# Mutations in an antibody Fv designed against a DUF3630 family protein

Target, a DUF3630 family protein from Thalassotalea: MTTKFIIKCNELIDSNIILTCNQNWSQEDIALIVEQFFHQYPQCQWVESLEGADRVVARLLWQQNHFQLNFECYSESIWLDSEDEMAQMNIESFYAVLKGA

Starting Fv, with heavy (HC) and light (LC) chains each numbered sequentially: VH: EVQLQESGPSLVKPSQTLSLTCSVTGDSVSRHDSSWIRKFPGNKLEYMGYIIPPAVTLYHPSLKSRISITRDTSKNQYYLQLNSVTTEDTATYYCARYGLKYWGQGTSVTVSS VL: DIVLTQSPATLSVTPGDSVSLSCRASQSVKSYLHWYQQKSHESPRLLIKYASKLESGIPSRFSGSGSGTDFTLSINSVETEDFGMYFCQQNSKFPPTFGGGTKLEIK

Modelled complex:
């Protein structure tokens, strides 16, 4: 049986989309969480992951804009932010889609 | 290019609050982690804490009762507040961002009566 | 807290010498160990990240090795601009901690 992590869109703060997970997680869980996030939100396409002990960034594509799915292990924080100004201009639309799912 | 500059008082009396500002150019304070580090006399470095993009803070356990790190995205600044200082808080204070990749020049703070 | 012990405390060398600086962790930090240089009256400068990855813009004479608890920063053919303090730093477990430093000075 595979542990199921459910990611929910919570709010938009300072152009960061805040996400929450249904249970506690650690650095070892992030690869599975990333896989399950892209299953939960098939509108998003994984690009690459950049890994460290306390921080992991999964880059993604949504409607031709690049965003970053961030994991901070010490505080168990998950959020999305924009890679550039074009993505920044579309983050509210992205938030609306994630919130409505 | 990302640049950081600390500002604030160089002398603070015991029991007062130390308040420092980090001014950031070349990037937004809302996009990456923002940390404070201090260097004591004798070259001992201490990581004090950080604030990350979702406005979540995490502090060194020994400082947790008297430290606050905040930011103001409209001014592109972030702040250190350290309450109830003693002479043991005398140090050079640095702001740093991107997992301690970019550092300010440091500001020397003396706590003395 | 994870304690990082750096040795030697001071290393006196002539330009052109090759040197190695040691950092030992009180428990495994895996590869989450980073090296900084700090010259007099300057801020720290990141040299090596994740034990062995050279930061962009850092000369190739710097290299790092190790994993777990024992780490080494090597400088091949020390140059005059290399003199100063060297710190290791771990971010495997909060809080991040620094070693006590090694002073590299001219003989």

All structures and binding outcomes here are in silico predictions from a model's assessment of the interface, not measurements.

## Variant 1: HC Ile52Thr + HC Val56Met

HC Ile52Thr + HC Val56Met has a strongly negative predicted effect relative to the starting design, the first template. In CDR-H2, Ile52 packs against target Glu72 and Trp79, while Val56 grazes target Ser75 and Ser77. The variant cannot be placed reliably, so its contacts are unknown. Smaller, polar threonine may cover the tryptophan poorly.

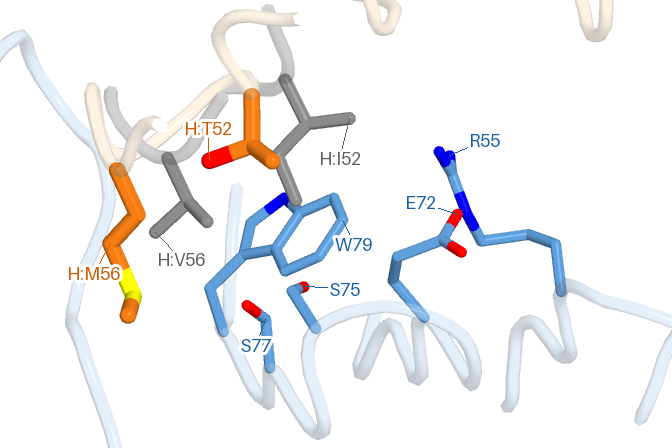
HC Ile52Thr + HC Val56Met near target Arg55, Glu72, Ser75, Ser77 and Trp79, with old side chains gray, new ones orange and target residues blue. The close-ups each come from a single predicted structure, whose polar contacts are dashed; only those that persist from model to model count as bonds in the text.

## Variant 2: HC Arg31Lys + HC Leu58Glu + LC Asn91Thr

For HC Arg31Lys + HC Leu58Glu + LC Asn91Thr, the predicted effect is positive. In CDR-H1, Lys31 keeps arginine's hydrogen bond to the target Ser82 backbone, adds one to the Glu83 backbone and packs on Asp81, an acidic setting suited to lysine. Neighboring HC His32 gains contacts with target Val57, Gln68 and Asn70.

In CDR-L3, Thr91 trades hydrogen bonds to target Asp54 and Tyr74 for bonds to Gln27 and packing on Ala53 and Asp54. HC Glu58 loses leucine's packing on target Tyr74. Individual contributions are unresolved, and all three mutations enter the template.

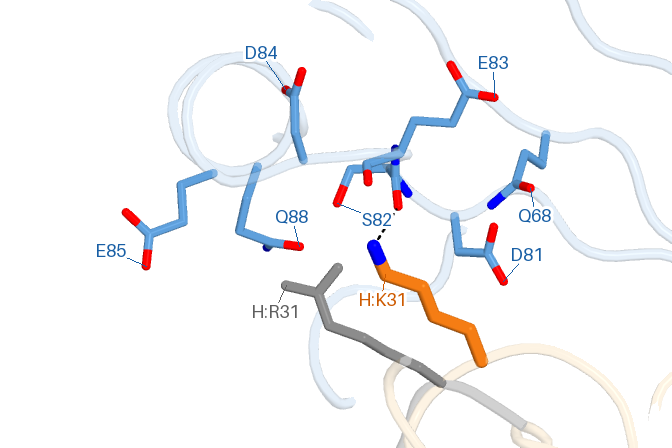
HC Arg31Lys with target Gln68, Asp81, Ser82, Glu83 and Asp84.

## Variant 3: HC Pro53Gly + LC Lys53Tyr

The predicted effect of HC Pro53Gly + LC Lys53Tyr is negative. Glycine gives up proline's packing on target Trp79, although its backbone hydrogen-bonds to target Asn16. In CDR-L2, neutral tyrosine loses lysine's salt bridge to target Glu51 and finds no stable replacement. Either loss could be responsible, and the template stands.

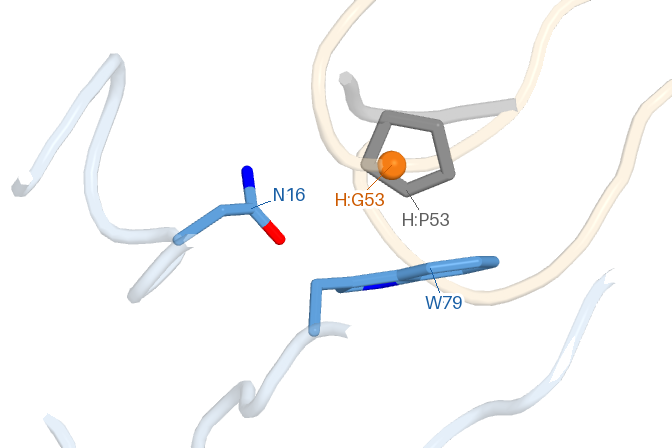
HC Pro53Gly beside target Asn16 and Trp79.

## Variant 4: HC Tyr50Ile + HC Ile52Leu

With HC Tyr50Ile + HC Ile52Leu, the predicted effect is strongly negative. HC Tyr50 hydrogen-bonds to target Glu72 and packs on Glu72 and Tyr74, whereas isoleucine makes no lasting contact. HC Leu52 still meets target Glu72 but loses Trp79, suggesting that branching matters as well as hydrophobicity. Both CDR-H2 mutations are dropped.

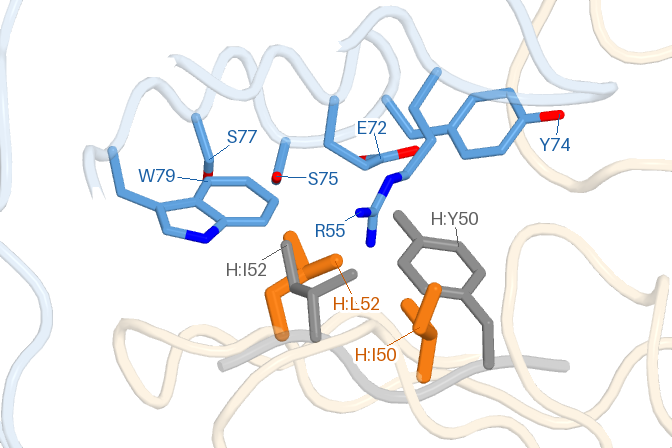
HC Tyr50Ile + HC Ile52Leu with target Glu72, Tyr74 and Trp79.

## Variant 5: HC Lys31Phe + LC Phe94Leu

HC Lys31Phe + LC Phe94Leu gives a negative predicted effect. HC Phe31 packs on target Asp81 and Ser82, but its ring cannot replace lysine's hydrogen bonds to the target backbone, a plausible cost in this acidic region. In CDR-L3, Leu94 preserves phenylalanine's contact with target Tyr74. The template is unchanged.

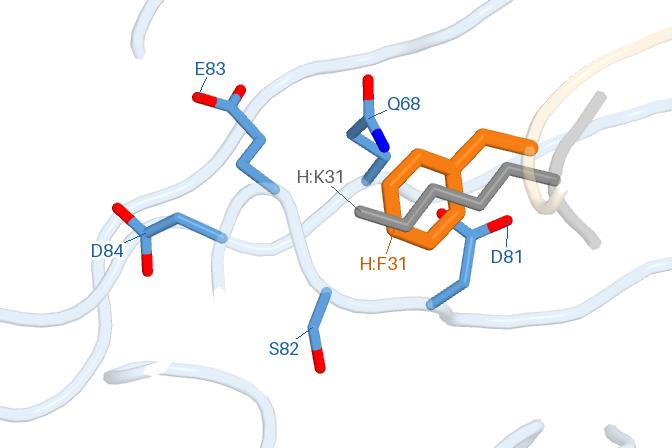
HC Lys31Phe near target Asp81, Ser82, Glu83 and Asp84.

## Variant 6: HC Tyr50His + LC Lys93Ser

Introducing HC Tyr50His + LC Lys93Ser has a positive predicted effect. Unlike isoleucine, HC His50 offers a polar ring, and it retains the hydrogen bond to target Glu72 and packing on Tyr74. LC residue 93 only brushes target Tyr74 before and after.

The gain may be indirect: HC Ser30 and Tyr47 form hydrogen bonds to target Asn16 and Arg55, respectively, and HC Pro54 reaches target Ile13. Both mutations are carried forward.

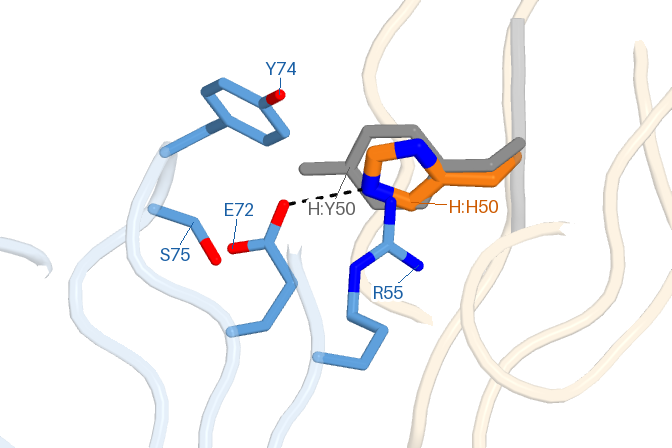
HC Tyr50His with target Arg55, Glu72, Tyr74 and Ser75.

## Variant 7: HC Glu58Leu + LC Tyr32Leu

The predicted effect is positive for HC Glu58Leu + LC Tyr32Leu. Restoring HC Leu58 removes a negative charge near target Glu72, although both side chains make only glancing contact. In CDR-L1, Leu32 keeps packing on target Gln27 but loses tyrosine's packing and hydrogen bonds with Glu28.

Elsewhere, LC framework residues engage: Leu46 packs on target Gly52, and Lys49 forms a salt bridge with target Glu51. These gains may outweigh the losses, which include the HC His50 hydrogen bond. This variant becomes the template.

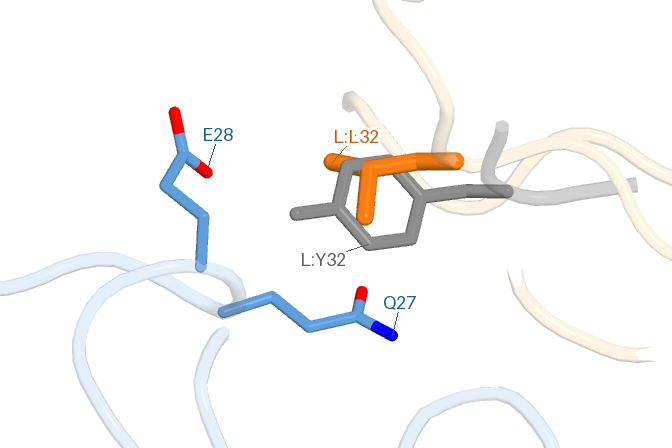
LC Tyr32Leu beside target Gln27 and Glu28.

## Variant 8: LC Thr91Ser + LC Phe94Ile

For LC Thr91Ser + LC Phe94Ile, the predicted effect is negative. Ser91 keeps the hydrogen bond to target Gln27 but, lacking threonine's methyl group, stops packing on target Asp54. Ile94 still meets target Tyr74, though without an aromatic face. Thinner CDR-L3 packing is a possible cause, and neither mutation is kept.

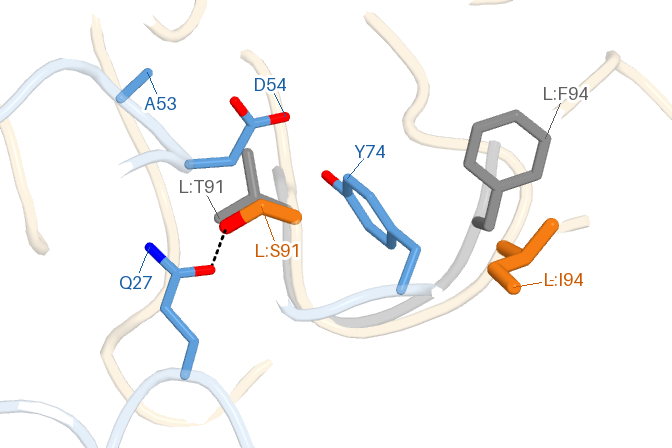
LC Thr91Ser + LC Phe94Ile with target Gln27, Ala53, Asp54 and Tyr74.

## Variant 9: HC Lys31Asn + HC Gly99Glu

HC Lys31Asn + HC Gly99Glu produces a large negative predicted effect. The shorter Asn31 loses lysine's hydrogen bonds to target Ser82 and Glu83. In CDR-H3, Gly99 makes a backbone-to-backbone hydrogen bond with target Ala53. Glutamate instead bonds to the backbone of target Ala53, Asp54 and Arg55, bringing its charge close to Asp54.

The pose shifts and HC His32 loses target Val57 and Gln68, consistent with crowding and repulsion. The template is retained.

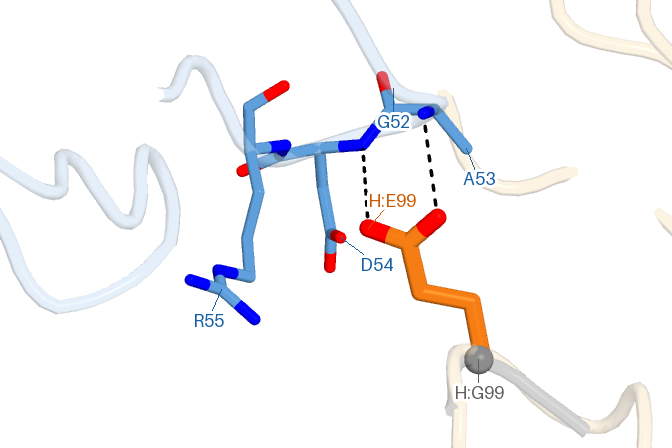
HC Gly99Glu near target Gly52, Ala53, Asp54 and Arg55, with the old binder superposed on the new pose.

## Variant 10: HC Asp33Glu + HC Leu58Ala + LC Lys30Ile

Together, HC Asp33Glu + HC Leu58Ala + LC Lys30Ile have a strongly negative predicted effect. In CDR-H1, Glu33 preserves the salt bridge to target Arg55, though its extra length may disturb the fit. HC Ala58 loses an already marginal contact. In CDR-L1, isoleucine removes the Lys30 salt bridge to target Glu28, the clearest chemical loss. None is adopted.

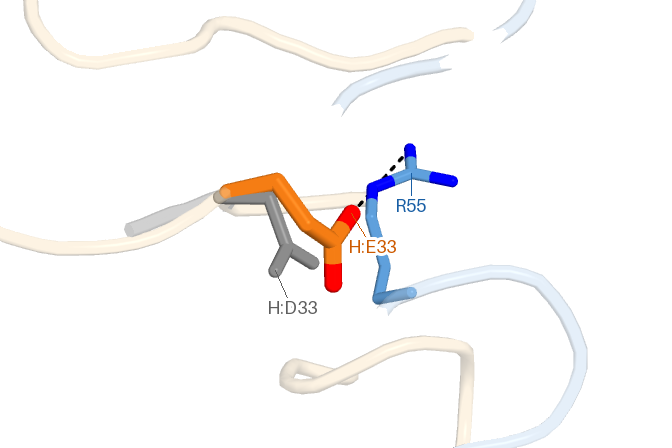
HC Asp33Glu beside target Arg55.

## Variant 11: HC Ile52Phe + HC Pro54Asn + LC Pro96Val

The predicted effect of HC Ile52Phe + HC Pro54Asn + LC Pro96Val is strongly negative. HC Phe52 keeps target Glu72 and Trp79 and adds Arg55, but polar HC Asn54 abandons proline's packing on target Ile13 and Ile18. In CDR-L3, Val96 maintains contact with target Tyr74. Lost hydrophobic cover or excess bulk at HC 52 could explain the result, and the template stays.

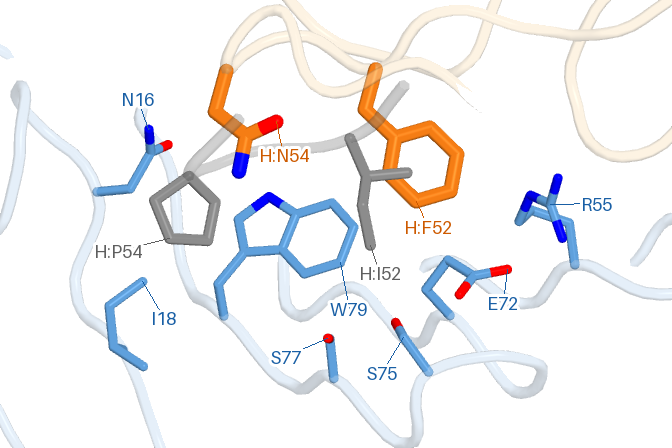
HC Ile52Phe + HC Pro54Asn with target Asn16, Ile18, Arg55, Glu72 and Trp79.

## Variant 12: HC His32Asp + LC Leu32Tyr

With HC His32Asp + LC Leu32Tyr, the predicted effect is negative. HC His32 packs on target Val57 and Gln68 and hydrogen-bonds to Gln68, Asn70 and Asp81. Aspartate exchanges this network for a salt bridge to target Arg55, probably a poor trade. LC Tyr32 recovers its bonds to target Glu28, while the LC Leu46 packing and Lys49 salt bridge disappear. Both mutations are discarded.

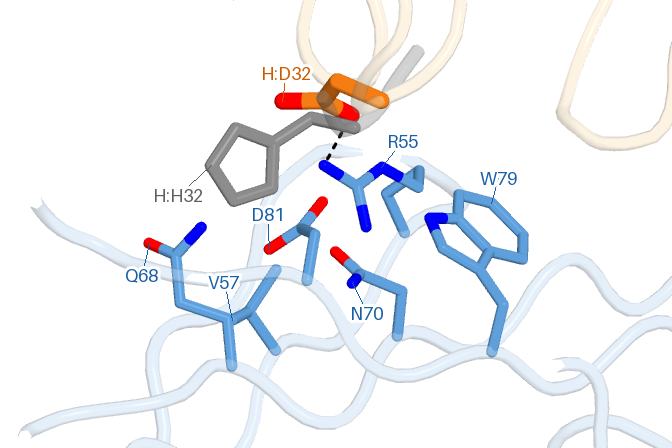
HC His32Asp among target Arg55, Val57, Gln68, Asn70 and Asp81.

## Variant 13: HC Leu58Met + HC Gly99Leu

HC Leu58Met + HC Gly99Leu has a large negative predicted effect. Met58 adds packing on target Tyr74 and Ser75. Leu99 packs on target Gly52, Asp54 and Arg55 but loses glycine's backbone bond to Ala53. As in variant 9, HC His32 loses packing on target Val57 and Gln68, suggesting that bulk at HC 99 disrupts the fit even without charge. The template is kept.

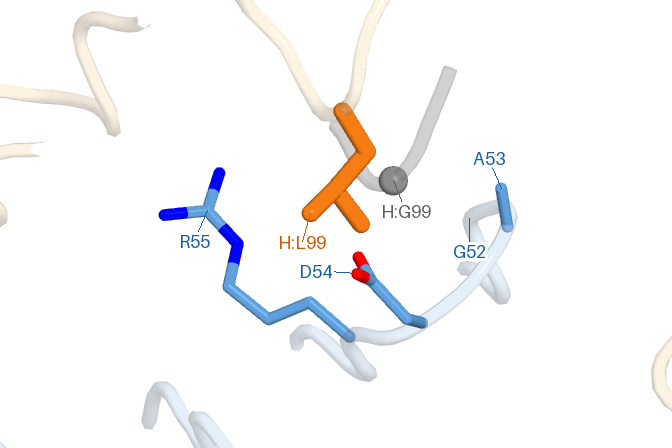
HC Gly99Leu against target Gly52, Ala53, Asp54 and Arg55.

## Variant 14: HC Asp33Gly + HC Pro53Gly + HC Leu58Pro

For HC Asp33Gly + HC Pro53Gly + HC Leu58Pro, the predicted effect is strongly negative. Gly33 loses the salt bridge and packing with target Arg55, and Gly53 loses proline's packing on target Asn16 and Trp79. Pro58, like leucine, remains peripheral. The glycines may also loosen their loops. Nothing is carried forward.

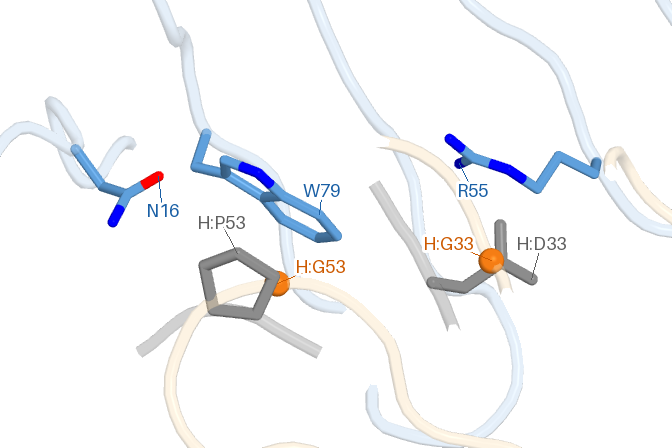
HC Asp33Gly + HC Pro53Gly with target Asn16, Arg55 and Trp79.

## Variant 15: HC Pro53Asn + LC Phe94Ile

A strongly negative predicted effect follows HC Pro53Asn + LC Phe94Ile. HC Asn53 retains target Trp79 but loses Asn16, and neighboring HC Pro54 loses target Ile13. LC Ile94 still packs on target Tyr74. These modest changes do not fully explain the drop, although proline's rigidity may help position CDR-H2. The template remains.

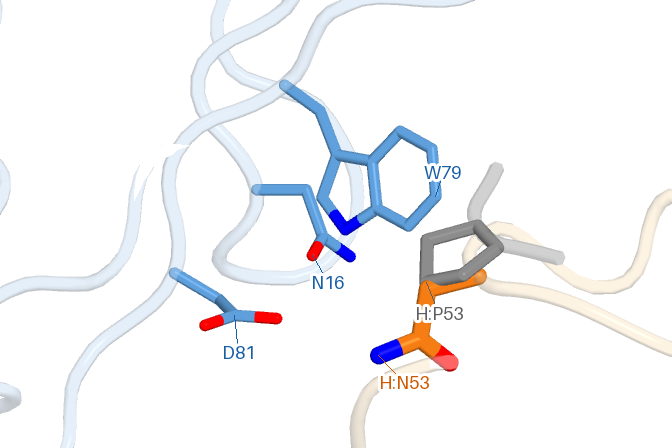
HC Pro53Asn near target Asn16, Trp79 and Asp81.

## Variant 16: HC Asp33Ser + HC Pro54Phe + LC Phe94Tyr

The predicted effect of HC Asp33Ser + HC Pro54Phe + LC Phe94Tyr is about neutral. HC Ser33 replaces the salt bridge to target Arg55 with a hydrogen bond. HC Phe54 keeps target Ile13 and Ile18 and adds Asn16 and Trp79, while LC Tyr94 keeps target Tyr74. The broader packing may offset a weaker polar contact, or each mutation may simply be tolerated. The template is not replaced.

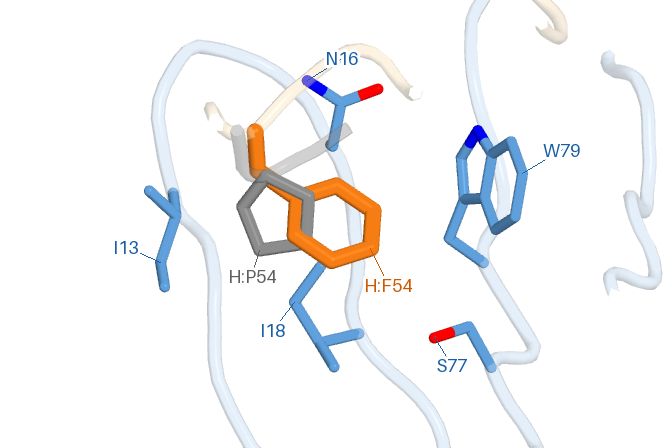
HC Pro54Phe with target Ile13, Asn16, Ile18 and Trp79.

## Variant 17: HC Asp33Gln + LC Lys53His

HC Asp33Gln + LC Lys53His yields a negative predicted effect. HC Gln33 packs on target Arg55 without aspartate's salt bridge or serine's hydrogen bond. LC His53, shorter than lysine and mostly uncharged, loses the salt bridge to target Glu51, and LC Lys49 loses its own. Weaker charge pairing is a likely explanation, and neither mutation is adopted.

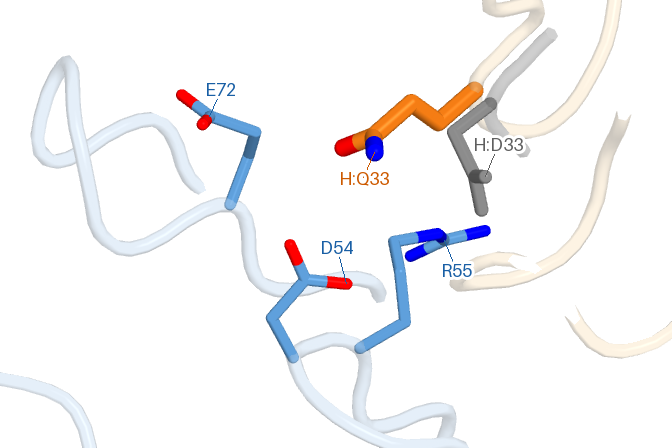
HC Asp33Gln near target Asp54, Arg55 and Glu72.

## Final design and interface preferences

Variant 7 is the best design overall, with a confidently modelled interface and a strongly positive predicted effect relative to the start. It carries HC Arg31Lys + HC Tyr50His + LC Tyr32Leu + LC Asn91Thr + LC Lys93Ser.

Final sequence: VH: EVQLQESGPSLVKPSQTLSLTCSVTGDSVSKHDSSWIRKFPGNKLEYMGHIIPPAVTLYHPSLKSRISITRDTSKNQYYLQLNSVTTEDTATYYCARYGLKYWGQGTSVTVSS VL: DIVLTQSPATLSVTPGDSVSLSCRASQSVKSLLHWYQQKSHESPRLLIKYASKLESGIPSRFSGSGSGTDFTLSINSVETEDFGMYFCQQTSSFPPTFGGGTKLEIK

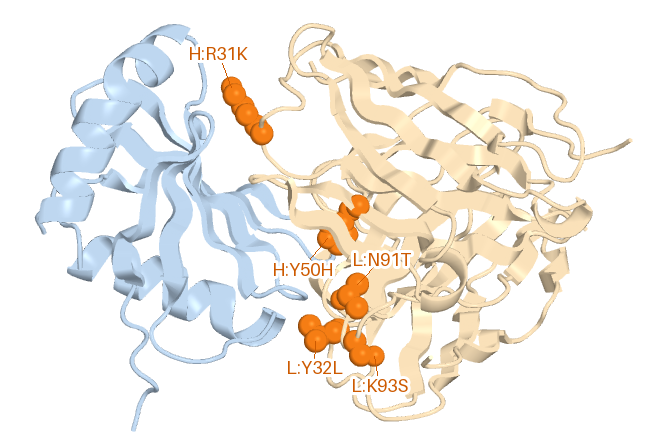
The final complex, with the target pale blue, the binder pale orange and side chains differing from the start as orange spheres.

Because every variant combines mutations, preferences at single positions are inferences. The predictions favor lysines facing the target's acidic regions: HC Lys31 at target Asp81 to Glu83, LC Lys30 at target Glu28, and LC Lys49 and Lys53 at target Glu51. HC His32 suits the surface around target Gln68 and Asn70. Target Arg55 appears best matched by a short polar partner at HC 33, aspartate or possibly serine.

For packing, the predictions favor HC Ile52 and Pro53 over target Trp79, and proline or possibly phenylalanine at HC 54 over target Ile13 and Ile18. They also favor a polar ring at HC 50 near target Glu72, an aromatic residue at LC 94 against target Tyr74, and LC Leu32 and Thr91 beside target Gln27.

They disfavor bulk at HC Gly99, whose backbone meets target Ala53, along with replacing HC Ile52 or Pro53 or removing the interface lysines. Added contacts do not appear to compensate for disturbing these positions.